The site on this Pseudoalteromonas orphan protein posed a problem of mixed chemistry. Its helices and loops set a few nonpolar side chains among acids, bases and amides, so a binder had to cover the greasy patches without stranding the polar groups beside them.

Target sequence: MRILIVAAVIIAAYLGYQHFDNQTRQNAFNTLLETIDVQPINQFELKQSLNTQVEARCQAIGTDETNLEKMEECLNLIHTYQDECELQIFRLAPVEFDNGSEAIDYGKRYQKCVLSNQFAYLVDTKTI

Starting nanobody: EVQLVESGGGLVQAGGSLRLSCVASGITINLFFLAWYRQPPGNERDWVATIRGDNPNYADSVKGRFTVSRDNAKNTLYLQMNSLEPEDTATYYCWDVFDDIWGQGTLVTVSS

Residues are numbered sequentially along each chain, not by an antibody scheme. All structures and outcomes here are computed predictions, plausible but untested by experiment. Each mutant was made from, and compared with, the best design so far, called the parent sequence.

## Mutant 1: positions 28 and 99

T28G/D99S ranked worse. The binder's Thr28, in CDR1, had no lasting target contact, whereas Asp99, in CDR3, had formed a salt bridge with target Arg91. The mutant could not be placed reliably, perhaps because of the lost charge, perhaps because glycine loosened CDR1.

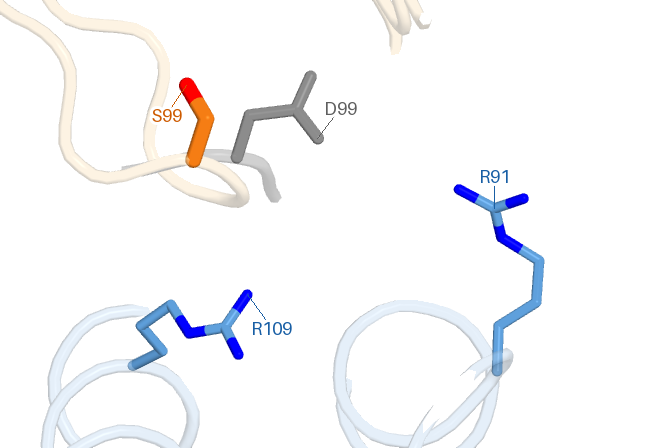
D99S near target Arg91 and Arg109, with the old side chain gray, the new one orange and target residues blue. In every panel, a dashed line is a polar contact in that particular model; only those that persist from model to model count as bonds in the text.

## Mutant 2: position 98

F98L came out behind in the prediction. In CDR3, Phe98 had rested against target Glu84, Gln88 and Cys113, with a backbone hydrogen bond to Arg109. Leucine left the binding mode uncertain, suggesting that a smaller hydrophobe was insufficient in this background.

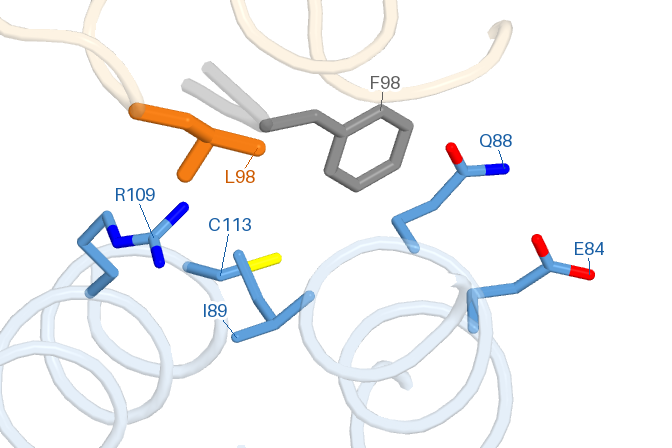
F98L beside target Glu84, Gln88, Ile89, Arg109 and Cys113.

## Mutant 3: positions 32 and 98

F32R/F98N was a predicted loss, with no dependable placement. Phe32 in CDR1 had only grazed target Glu84. Arginine could in principle pair with that acid, but any benefit may have been outweighed by trading the binder's Phe98 ring for a small, polar amide.

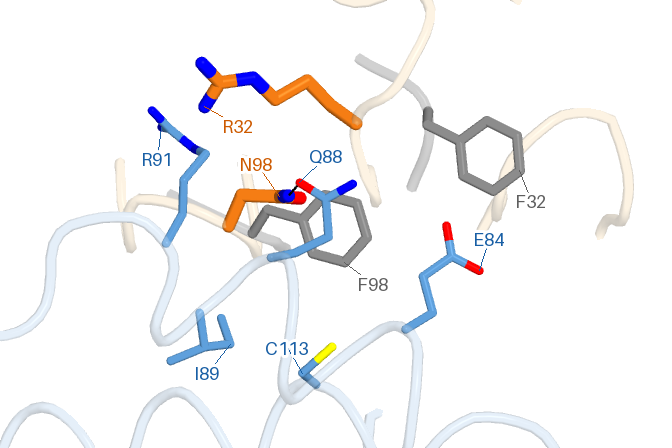
F32R/F98N with target Glu84, Gln88, Arg91 and Cys113.

## Mutant 4: positions 33 and 95

F33I/W95G ranked below the parent sequence. Phe33 in CDR1 had lain against target Tyr81 and Cys113, and Trp95 in CDR3 against target Lys112. No convincing complex emerged, and with both aromatics removed together, neither edit could be blamed alone.

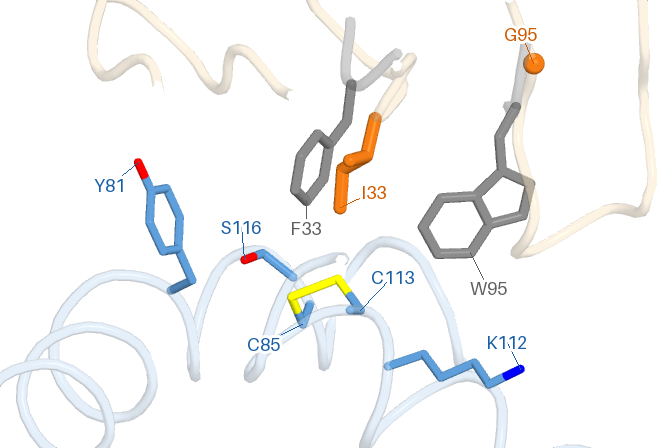
F33I/W95G near target Tyr81, Lys112 and Cys113.

## Mutant 5: position 30

N30S ranked worse. Asn30 in CDR1 had merely brushed target Gln88, yet the serine version had no trustworthy orientation on the target. So faint a contact did not explain the result.

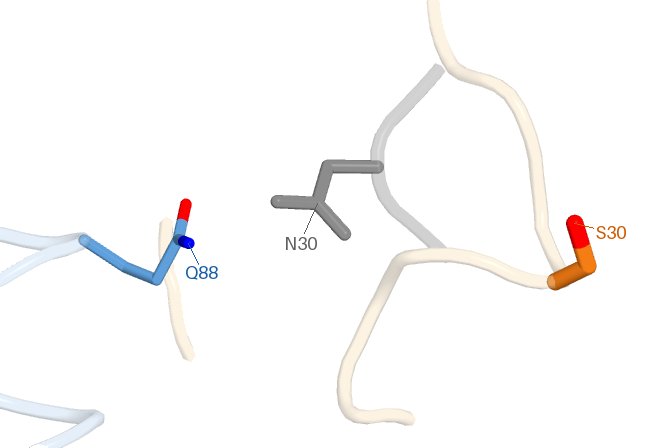
N30S, overlaid on the parent's pose, beside target Gln88.

## Mutant 6: positions 95 and 98

W95D/F98E gave a predicted loss and an unresolved binding mode. Two CDR3 aromatics that had covered target surface became acids. Carboxylates are costly to strip of water, and the one at position 98 may also have been repelled by target Glu84.

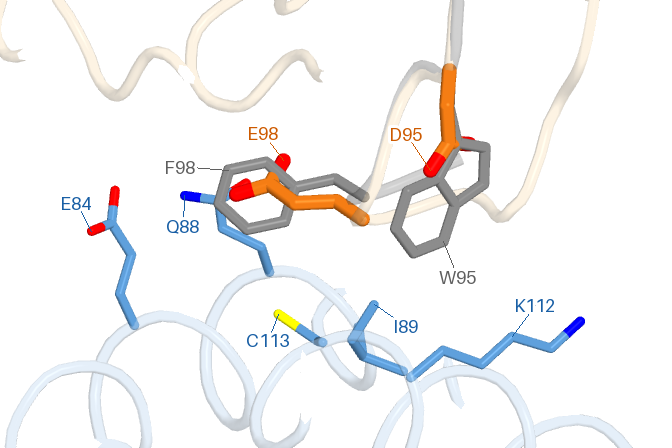
W95D/F98E, overlaid on the parent's pose, with target Glu84, Gln88, Lys112 and Cys113.

## Mutant 7: position 95

W95F ranked about level and was not kept. The binder's tryptophan had leaned on target Lys112, which phenylalanine scarcely reached. The full bulk of the indole therefore seemed dispensable at this stage.

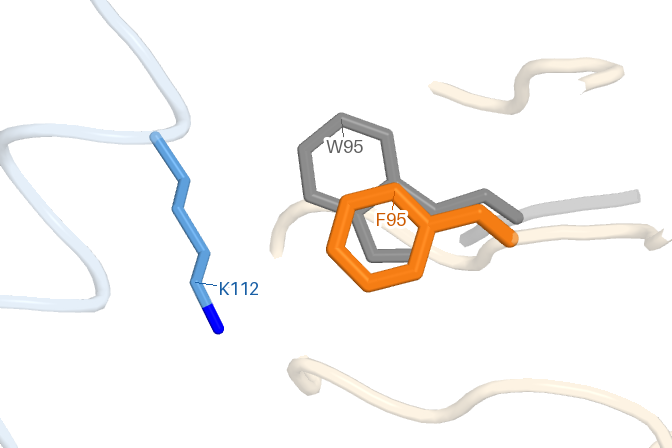
W95F beside target Lys112.

## Mutant 8: positions 99 and 100

D99E/D100N fell behind in the prediction. These CDR3 aspartates had formed salt bridges with target Arg91 and Lys112, respectively. Lengthening one and neutralizing the other plausibly disturbed both pairings, though the modelled complex was too uncertain to tell.

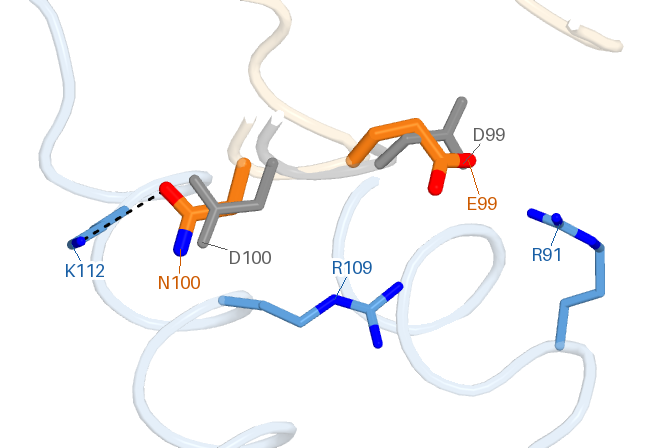
D99E/D100N with target Arg91, Arg109 and Lys112.

## Mutant 9: positions 32 and 33

F32Y/F33A ranked far better and became the parent sequence. In CDR1, Tyr32 still only skimmed target Glu84, while Ala33 gave up the contacts with target Tyr81 and Cys113. The new interactions appeared in CDR2, where Arg52 gained hydrogen bonds to target Ser116 and the Cys113 backbone. Removing the ring at position 33 may have made room for the arginine, although the two edits were not tested separately.

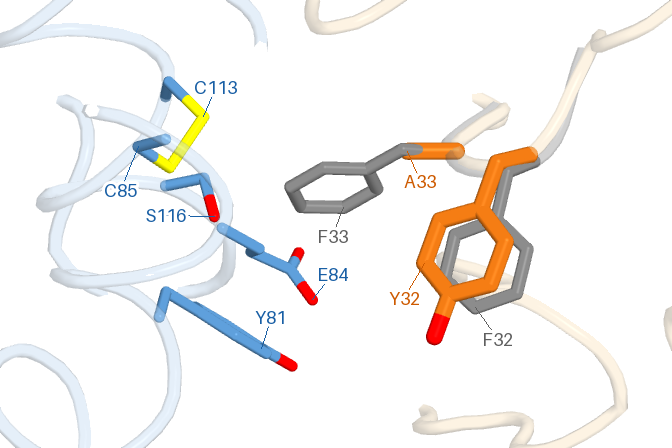
F32Y/F33A with target Tyr81, Glu84, Cys113 and Ser116.

## Mutant 10: positions 97 and 100

V97I/D100G was a predicted loss. In CDR3, Ile97 met target Cys113 as valine had. Gly100, however, lost the salt bridge and packing with target Lys112 and hardly reached Arg109. Binder Thr50 also lost its hydrogen bond to target Asn117, against which binder Asn57 now settled. The missing acid seemed the likelier cause.

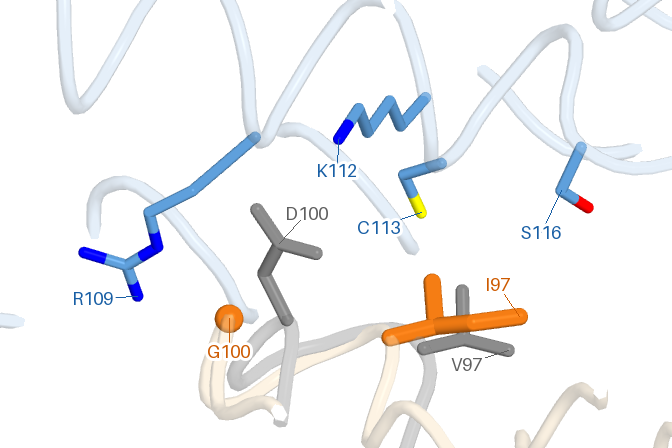
V97I/D100G near target Arg109, Lys112 and Cys113.

## Mutant 11: position 52

R52Y ranked far worse. The binder's Arg52 had lain against target Tyr81, paired with Glu84, and hydrogen-bonded to Ser116 and the Cys113 backbone. Tyrosine lacks both the charge and the multiple donors of a guanidinium group, which was probably why no reliable complex was found.

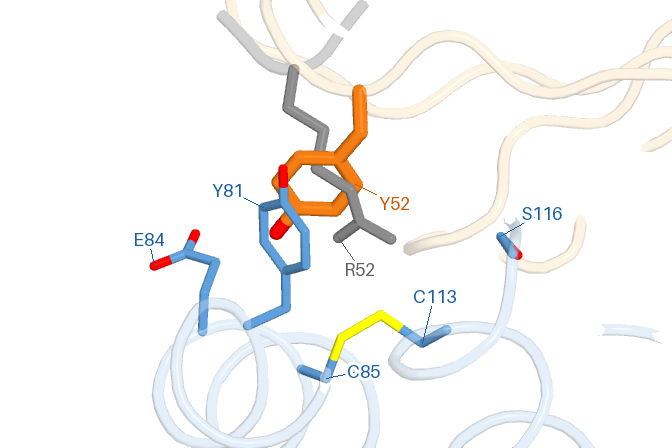
R52Y among target Tyr81, Glu84, Cys113 and Ser116.

## Mutant 12: positions 97 and 98

V97I/F98L came out ahead in the prediction and was carried forward. Both CDR3 positions stayed against target Cys113, while Leu98 kept target Gln88, gave up Glu84 and Arg109, and reached the nonpolar Ile89. Binder Tyr32 now rested on target Gln88, and framework Tyr37 met target Asn117 and hydrogen-bonded to its backbone. F98L alone had ranked worse earlier, so leucine's fit apparently depended on Ile97, the altered CDR1, or both.

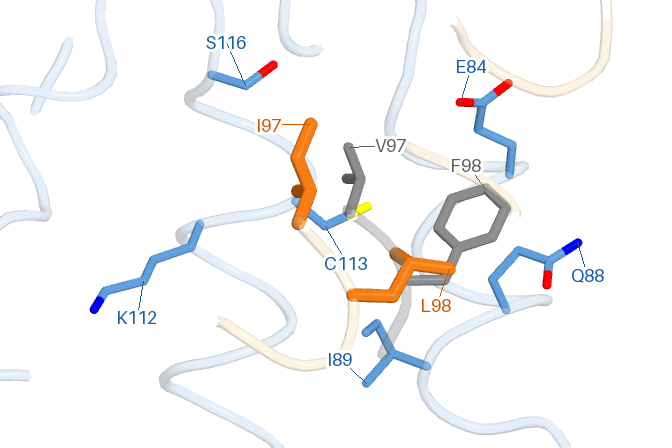
V97I/F98L with target Glu84, Gln88, Ile89 and Cys113.

## Mutant 13: position 30

N30S, on the new parent sequence, left the ranking essentially unchanged and was not retained. The binder's Asn30 had by now formed a hydrogen bond to target Gln88. The shorter serine made only glancing contact, and binder Tyr32 also slipped off that glutamine, so these interactions appeared to count for little here.

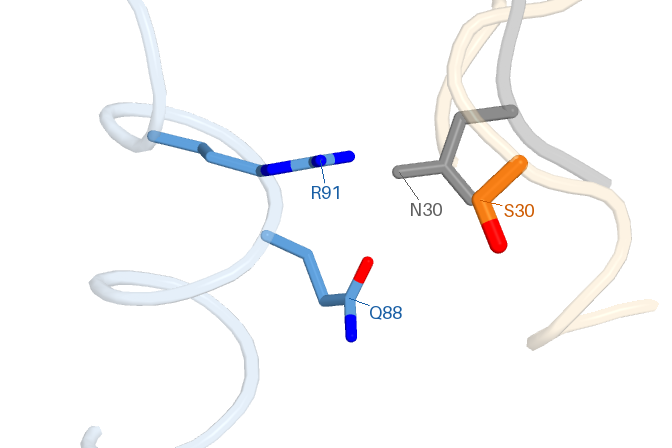
N30S near target Gln88 and Arg91.

## Mutant 14: position 100

D100Y produced a large predicted loss. The new CDR3 tyrosine spread across target Lys108, Arg109, Lys112 and Thr125, hydrogen-bonding to the backbone of the first two. But the salt bridge to Lys112 was gone, and binder Leu98 left target Gln88. Broader contact apparently could not replace a well-placed charge.

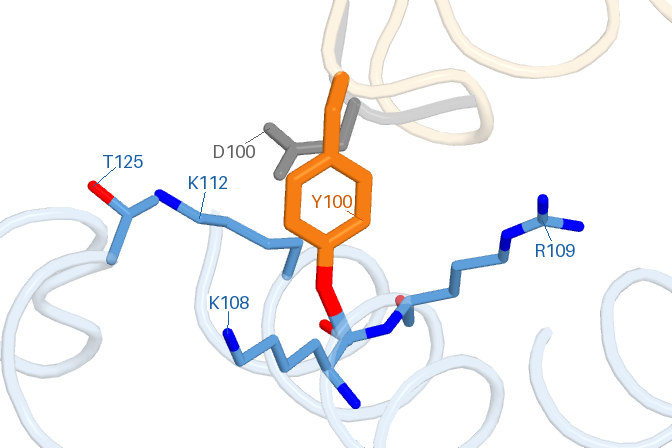
D100Y with target Lys108, Arg109, Lys112 and Thr125.

## Mutant 15: position 31

L31D ranked better and became the parent sequence. Neither residue at this CDR1 position held a steady target contact, so the effect was presumably indirect, perhaps because aspartate suited a solvent-facing spot. Binder Tyr32 gained contact with target Cys113, and framework Tyr37 and Arg45 with target Thr127. Meanwhile, binder Asn30 lost its hydrogen bond to target Gln88, and binder Arg52 its salt bridge to target Glu84.

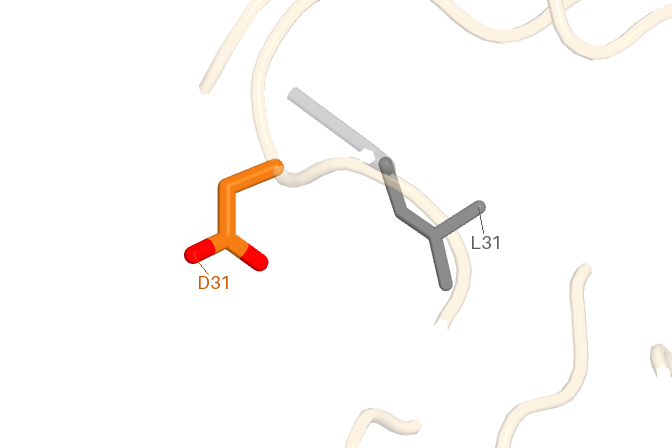
L31D, with no target residue near enough to be drawn.

## Mutant 16: positions 95 and 100

W95E/D100Y came out far behind in the prediction. The binder's Trp95 had covered target Lys112, Ala120 and Asp124, whereas Glu95 offered only a salt bridge to Lys112. Binder Tyr100 lay along target Lys108, Arg109 and Lys112 without the aspartate's charge. Framework Tyr37 and Arg45 lost their hydrogen bonds to the target backbone at Asn117 and Lys126. Moving the acid within CDR3 thus did not rescue Tyr100.

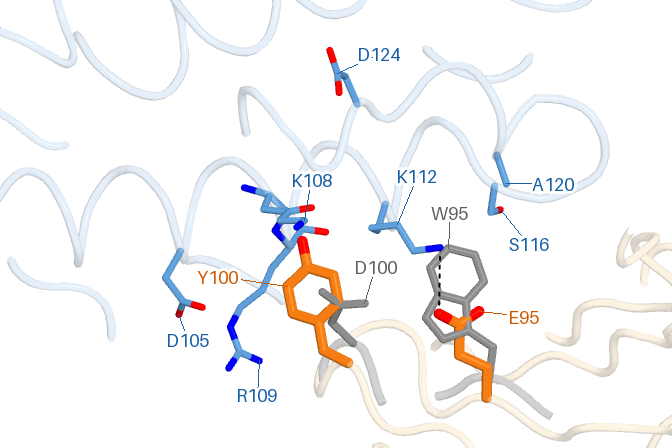
W95E/D100Y with target Lys108, Arg109, Lys112, Ala120 and Asp124.

## What the target asked of a binder

The best design was mutant 15, which carried L31D/F32Y/F33A/V97I/F98L and ranked far better than the start, with a confidently predicted interface.

Final sequence: EVQLVESGGGLVQAGGSLRLSCVASGITINDYALAWYRQPPGNERDWVATIRGDNPNYADSVKGRFTVSRDNAKNTLYLQMNSLEPEDTATYYCWDILDDIWGQGTLVTVSS

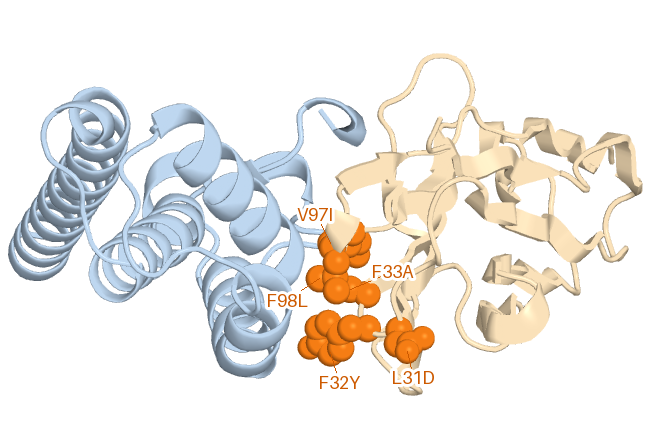
The final complex, with the target pale blue, the binder pale orange and side chains that differ from the start as orange spheres.

The predictions favored two charged anchors on the binder: Arg52, donating hydrogen bonds to target Ser116 and the Cys113 backbone, and Asp100, paired with target Lys112. In CDR1 they preferred Tyr32 together with a small Ala33, and aspartate over leucine at position 31. In that setting, the aliphatic pair Ile97 and Leu98 suited the target surface around Gln88, Ile89, Lys112 and Cys113. Binder position 95 accepted either aromatic tried.

The framework carried much of the remaining interface, with Tyr37, Arg45, Trp47 and Trp102 lining the target from Asn117 to Thr127, while Thr50 and Asn57 in CDR2 added hydrogen bonds. None of these was varied.

The predictions disfavored tyrosine in place of either anchor, and every mutant that removed Asp100, made position 98 polar or made position 95 nonaromatic, though most of those edits came in pairs. Overall, they favored well-placed charges and side chains that fitted together over sheer contact area.